The target was the MADF domain-containing protein from Ixodidae.

Target sequence: MCCVIGVDMASISADELLIEEVRQRPVLYDQRLKAYRDSQLRYDAWLEISGVLKRDVAEIQHRWTYLRQKFLRQRKIRSKSGSGAEEVGKQWVLMPHLMFLGDAIQSRA

Starting binder sequence: MSKEEIKKKFYEESQILLKLIFAFADAYDEKLKRGKVSEKLKKLYKEVKKDEDELVKLYDEVFNNPEKLSKYNSEEFEKKIKRMAELLKEIEKQ

Co-folded model of the target and the binder:
Amino acid sequence: MCCVIGVDMASISADELLIEEVRQRPVLYDQRLKAYRDSQLRYDAWLEISGVLKRDVAEIQHRWTYLRQKFLRQRKIRSKSGSGAEEVGKQWVLMPHLMFLGDAIQSRA
Amino acid sequence: MSKEEIKKKFYEESQILLKLIFAFADAYDEKLKRGKVSEKLKKLYKEVKKDEDELVKLYDEVFNNPEKLSKYNSEEFEKKIKRMAELLKEIEKQ
């Protein structure tokens, strides 16, 4: 029986939960927002996520930094002409969940 | 050392190692685009990719199942960090 989207959740990893909570809080990733530069607003957002996930703020901040950097590297690799002769099915499973970052993040040198 | 101290050290060292690995990979990709990758550098890249795969697997396991922290060996991580720093210096000089 098909369930309504949002209730057909067979298995959700800790990463998928973290990603969804961040997605709901643009202050954490959308560099176009003035609020993005407000460290207190961002920390308050992390405190909310910490309470929802029952994880320390430092732990989830560290994990988010890793996920974001991996997304940026994977996006950079995908923009190259990737030959199918070398790698098949090497798409990062979390990449679709992070696509909301595409317009919100500018590359920084 | 307490479990909390070990966990904090694991996350801190993992982030350091990941940053060095990604920096090497970026430098390698730039040299590959310009056709400046020696056979020695290809061998070093394979070493880096193996270390990346191992680190990512453990990092994912610990984040999803904290009891997997028992697989963390700080001495091994510190050696890998030193090695990666040396490799990054080498590729940037070429």

All structures and changes in binding were predicted, and none was measured.

## Step 1: K7->R

Binder K7, on helix 1, only grazed target D56 and E59. Binding was evaluated for K7->R, which was predicted neither to help nor to hurt. The arginine formed a salt bridge with target D56, while binder Y11 lost its hydrogen bond to target E59, so gain and loss may have cancelled. The starting design remained the current lead.

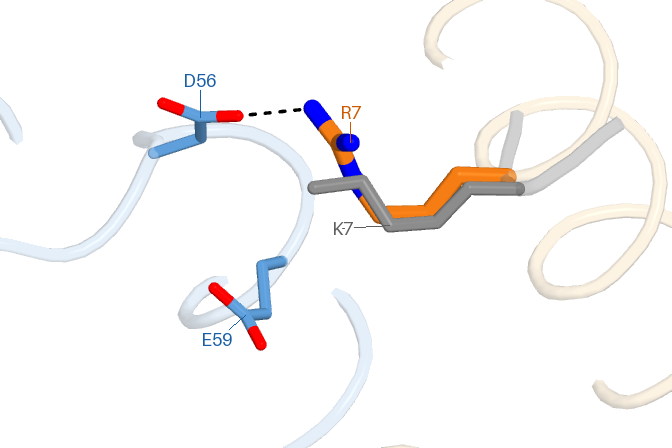
K7->R beside target D56 and E59, with the old side chain in gray, the new one in orange and target residues in blue. In every panel, a dashed line is a polar contact in that particular model; the text goes by what most predictions agree on, which may be fewer bonds.

## Step 2: F22->N/K33->Y

On helix 1, binder F22 lay against target Q69 and R73, and binder K33 against target K80. The predicted consequence of F22->N/K33->Y was weaker binding, and the pair was dropped. The variant could not be placed reliably on the target. Loss of the ring at position 22 may have contributed, but the edits were not separated.

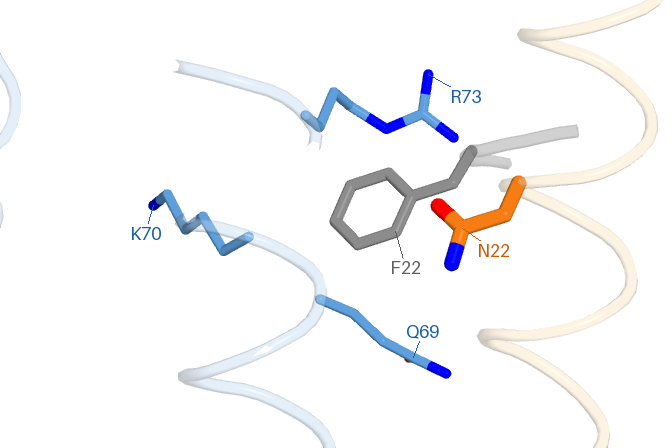
F22->N beside target Q69, K70 and R73.

## Step 3: Y11->I/F63->W

Binder Y11, on helix 1, touched target E59 and H62 and hydrogen-bonded to the former. Binder F63, on helix 2, sat among target A14, D15, R55, E59 and R63. The Y11->I/F63->W variant was predicted to bind far better and became the current lead.

Binder I11 kept both neighbors without the hydrogen bond, and binder K7 gained a salt bridge with target E59. The tryptophan retained a backbone hydrogen bond to target R55, reached target L18 and I60, and hydrogen-bonded to target D15. Its larger ring, which carries an NH donor, probably suited this partly hydrophobic pocket, although neither edit was tested alone.

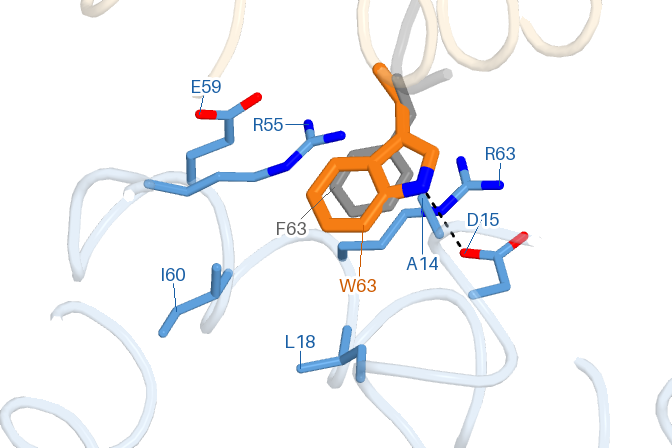
F63->W among target A14, D15, L18, R55, E59, I60 and R63.

## Step 4: V56->D

Binder V56, on helix 2, rested against target Y66. Under V56->D, the predicted affinity fell, and the current lead was retained. The aspartate hydrogen-bonded to target Y66, but binder I11 and W63 lost contact with target E59, and binder Y59 lost its hydrogen bond to the backbone of target R63. These losses may have outweighed the new bond.

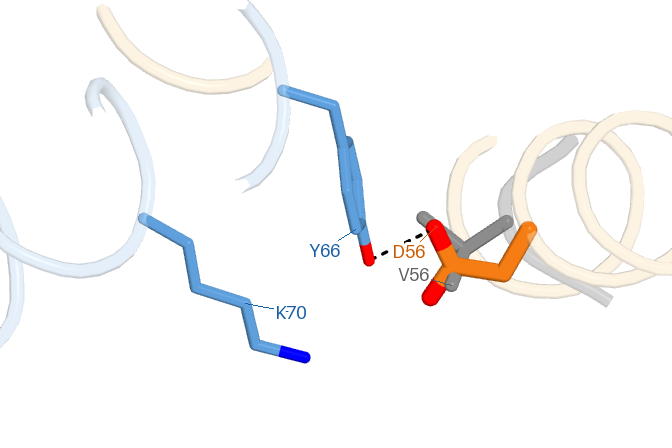
V56->D beside target Y66 and K70.

## Step 5: E4->G/D60->A

Binder E4, on helix 1, lay near the like-charged target D56, while binder D60, on helix 2, formed a salt bridge with target R63. Binding was evaluated for E4->G/D60->A, which was predicted to hurt it severely. No dependable pose emerged, and both edits were discarded. Removing the bridge probably cost more than any relief of repulsion gained, though glycine may also have loosened the helix.

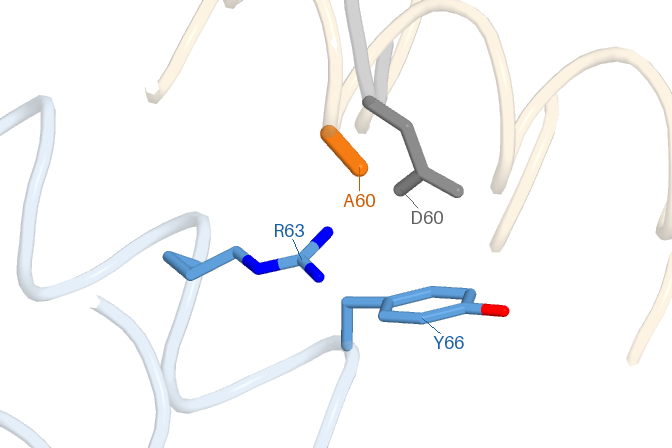
D60->A beside target R63 and Y66.

## Step 6: K7->Q

In the current lead, binder K7 formed salt bridges with target D56 and E59. With K7->Q, modelled binding worsened, so lysine stayed. Glutamine made only a hydrogen bond to target E59, and binder E4 no longer lay near target D56. A neutral amide was probably a poorer partner for this acidic patch than a positive charge.

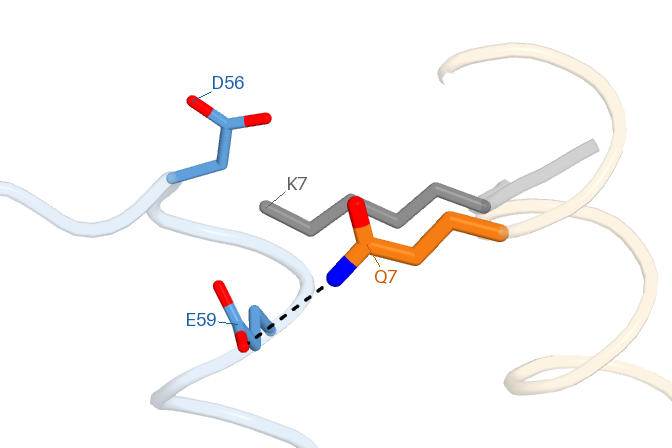
K7->Q beside target D56 and E59.

## Step 7: F22->M/D60->S

Binder F22 contacted target Q69 and R73, and binder D60 paired with target R63. The F22->M/D60->S variant was predicted to bind far worse and was set aside. Its position on the target was uncertain. Loss of either the aromatic ring or the negative charge could have been responsible.

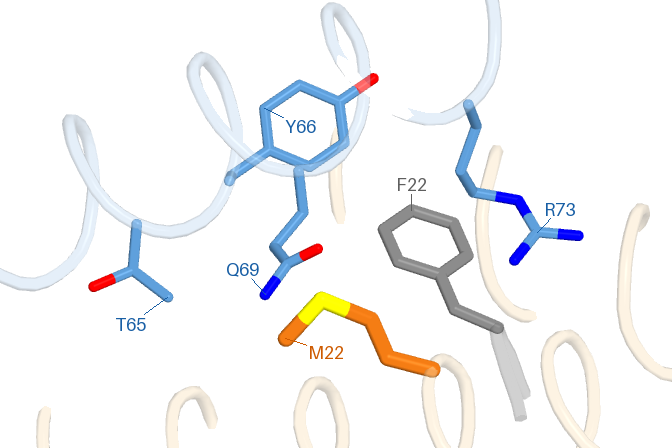
F22->M beside target T65, Y66, Q69 and R73.

## Step 8: D60->E

Binder D60, the salt-bridge partner of target R63, was lengthened by one methylene group. Under D60->E, the computed affinity dropped sharply, and aspartate was retained. The complex was too uncertain for contacts to be assigned. Because the charge was unchanged, the result suggested that side-chain length and geometry mattered here.

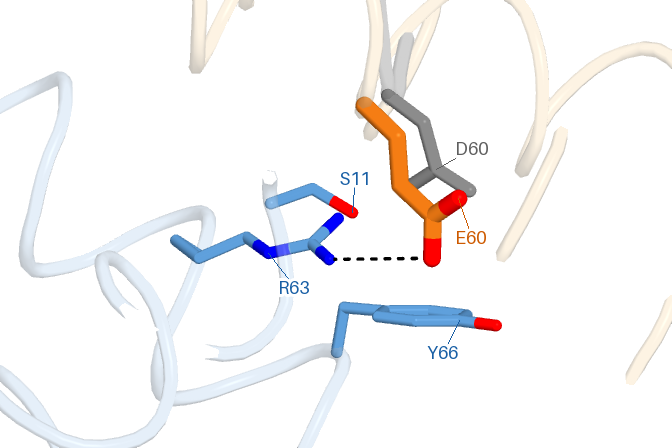
D60->E beside target S11, R63 and Y66.

## Step 9: L18->E/D60->P

Binder L18, on helix 1, leaned on target Y66, and binder D60 paired with target R63. Binding was evaluated for L18->E/D60->P, which was predicted to impair it greatly. The variant gave no trustworthy pose and was dropped. Plausible causes were a charge in place of a hydrophobic contact, the missing bridge, and distortion of helix 2 by proline.

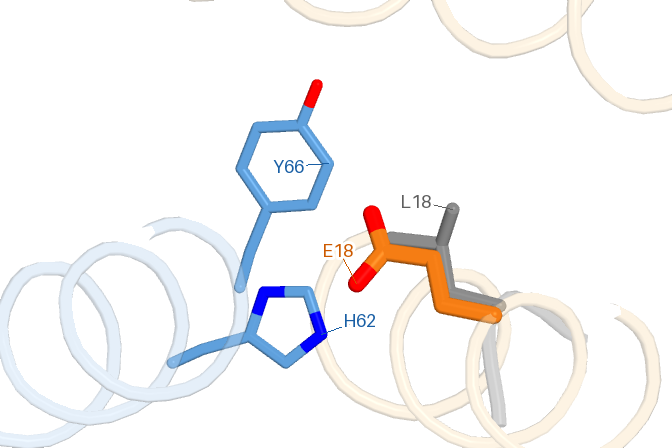
L18->E beside target H62 and Y66, with the variant laid onto the earlier design's pose.

## Step 10: F22->Y

The ring of binder F22 lay against target Q69 and R73. The predicted consequence of F22->Y was improved binding, and this variant became the current lead. Tyrosine touched the same residues, so the contacts did not explain the gain. Its hydroxyl may have suited the polar surroundings while the ring preserved the packing.

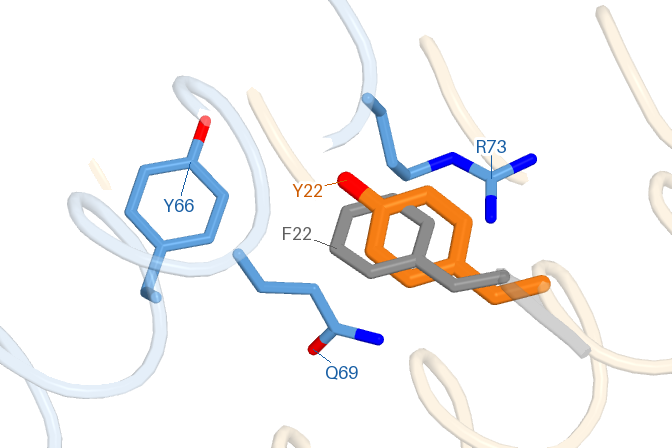
F22->Y beside target Y66, Q69 and R73.

## Step 11: Q15->T

Binder Q15, on helix 1, rested against target H62. The Q15->T variant was predicted to bind worse and was not kept. Threonine formed a hydrogen bond to target H62, so the contacts offered no clear cause. Its branched side chain may have been less favorable within a helix.

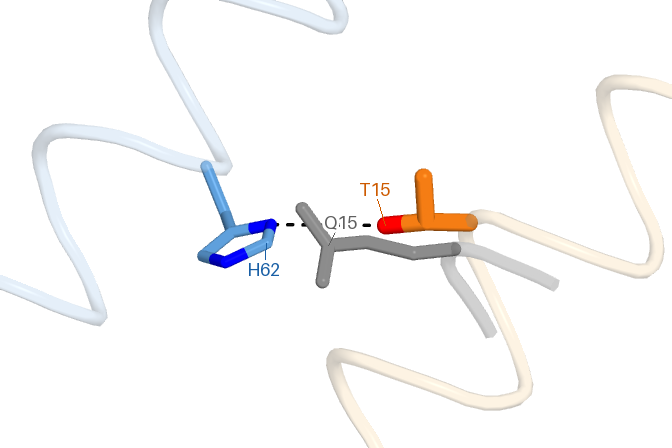
Q15->T beside target H62.

## Step 12: Q15->R

Binder Q15, in contact with target H62, was next changed to arginine. Under Q15->R, the predicted affinity hardly moved, and the current lead stood. Arginine only brushed target H62, suggesting that close packing from this position was not essential.

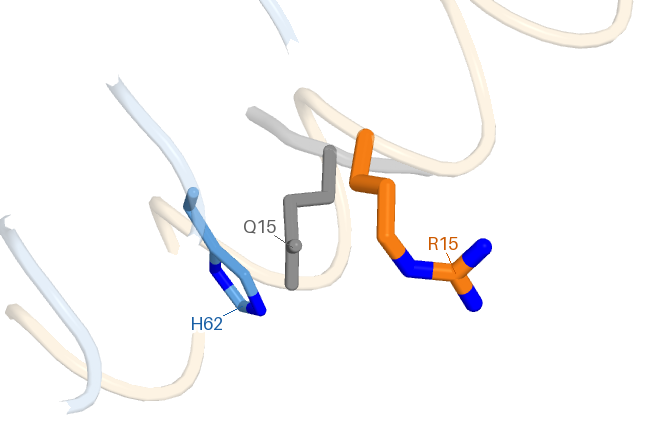
Q15->R beside target H62.

## Step 13: D26->Y

In the current lead, binder D26, on helix 1, formed a salt bridge with target R73. Binding was evaluated for D26->Y, which was predicted to weaken it, so aspartate stayed. Tyrosine made no persistent contact with the target, and the decline probably reflected a charge pair lost without replacement.

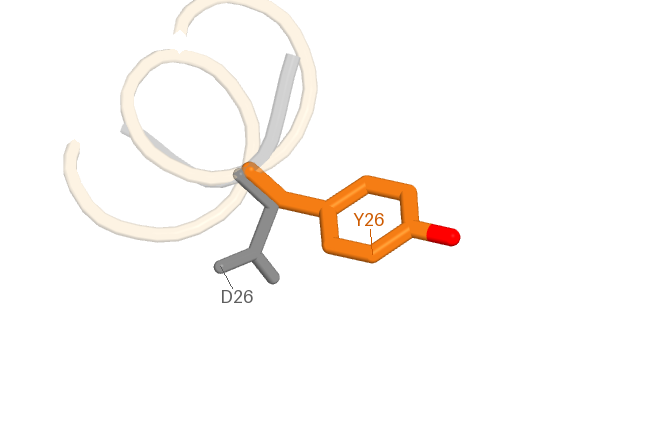
D26->Y, with the old binder laid onto the new pose and no target residue close enough to be drawn.

## Step 14: A25->L/W63->F

Binder A25, on helix 1, scarcely reached target R73. Binder W63 sat among target A14, D15, L18, R55, E59, I60 and R63. With A25->L/W63->F, modelled binding worsened greatly, and both edits were discarded.

Leucine settled against target R73, which also gained a salt bridge with binder D29. Phenylalanine, however, lost target L18, I60 and R63 and the hydrogen bond to target D15. As in step 3, this pointed to the value of tryptophan without isolating it.

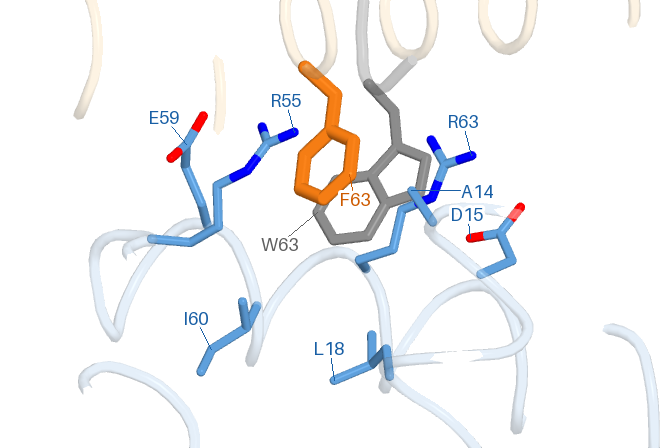
W63->F among target A14, D15, L18, R55, E59, I60 and R63.

## Step 15: V56->D

Binder V56 still rested against target Y66 in the current lead, which now carried Y22. The V56->D variant was predicted to bind better and became the current lead.

The aspartate hydrogen-bonded to target Y66 and, unlike in step 4, formed a salt bridge with target K70. Target H62 gained packing from binder F10 and a hydrogen bond from binder S14. Binder I11 shifted from target E59 to A58, and binder Y59 lost some contact with target R63. The new bridge and the closer engagement of target H62 may explain the reversal. Only F22->Y distinguished the two backgrounds, but the contacts did not show how it exerted this effect.

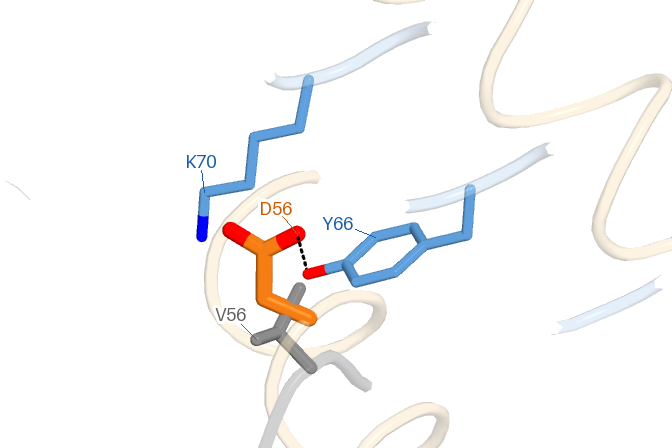
V56->D beside target Y66 and K70.

## Step 16: D56->I/Y59->F

Binder D56 bonded to target Y66 and K70. Binder Y59, also on helix 2, touched target H62 and Y66, with a hydrogen bond to target H62 and a backbone hydrogen bond to target R63. Under D56->I/Y59->F, the computed affinity declined, and the current lead stood. Both new side chains touched target Y66, and phenylalanine still met target H62, but the polar bonds vanished. Hydrophobic contact apparently could not replace them, though each edit's share was unresolved.

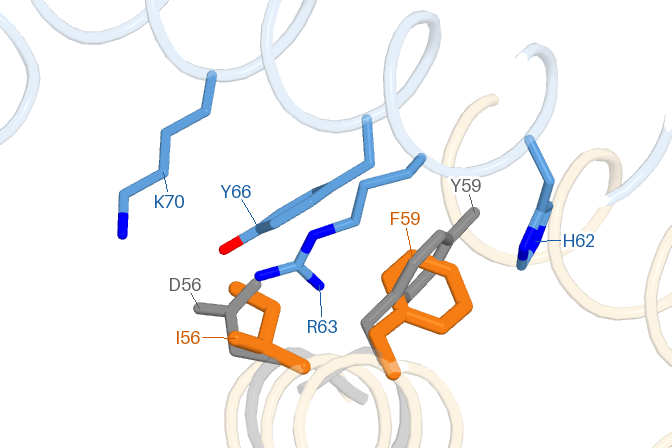
D56->I/Y59->F beside target H62, R63, Y66 and K70.

## Step 17: D56->S

Binder D56 hydrogen-bonded to target Y66 and paired with target K70. Binding was evaluated for D56->S, which was predicted to hurt it, so aspartate stayed. Serine kept the hydrogen bond but not the salt bridge. Binder Y59 and W63 regained contacts with target R63 and E59, respectively, while binder F10, I11 and S14 lost those acquired in step 15. The negative charge therefore seemed important.

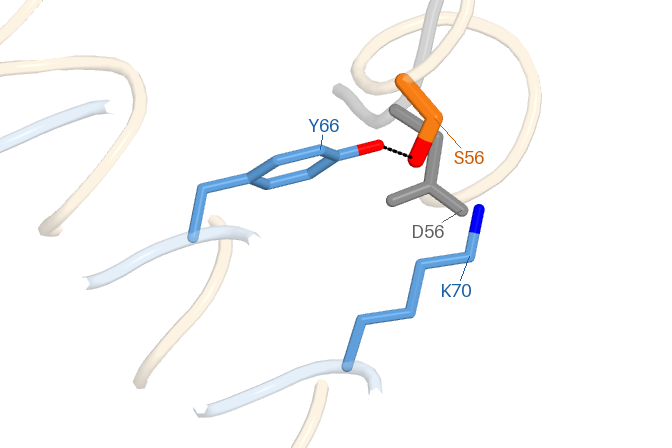
D56->S beside target Y66 and K70.

## Final design and target preferences

The best design carried Y11->I/F22->Y/V56->D/F63->W. It was predicted to bind far better than the starting design, and its interface was modelled with confidence.

Final binder sequence: MSKEEIKKKFIEESQILLKLIYAFADAYDEKLKRGKVSEKLKKLYKEVKKDEDELDKLYDEVWNNPEKLSKYNSEEFEKKIKRMAELLKEIEKQ

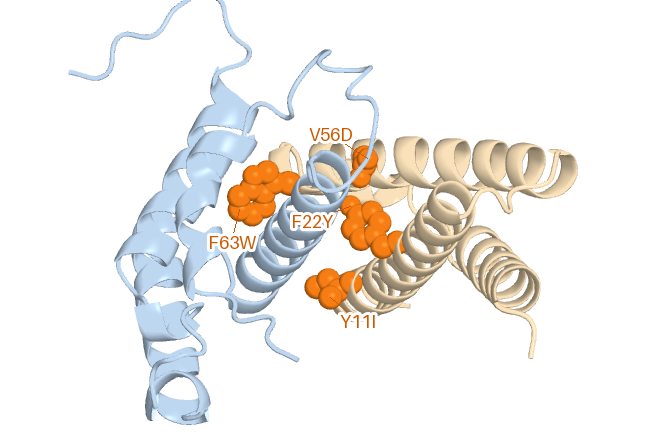
The final complex, with the target in pale blue, the binder in pale orange and side chains that differ from the start as orange spheres.

On binder helix 2, the predictions favored tryptophan at position 63, reaching target L18 and I60 and hydrogen-bonding to target D15. They also favored aspartate at 60 opposite target R63, tyrosine at 59 against target H62 and Y66, and, once binder Y22 was present, aspartate at 56 for target Y66 and K70.

On binder helix 1, they favored complementary charges: a positive side chain at 7 for target D56 and E59, and a negative one at 26 for target R73 and K76. Between these, the best design placed hydrophobic residues at 11 and 18 against target H62 and Y66, respectively, and tyrosine at 22 against target Q69, K70 and R73. Binder position 15 tolerated glutamine or arginine, whereas threonine was disfavored.

The predictions argued against removing the charges at binder positions 7, 26 and 56. The largest predicted losses came in variants that shrank binder W63 or replaced binder D60, even with glutamate.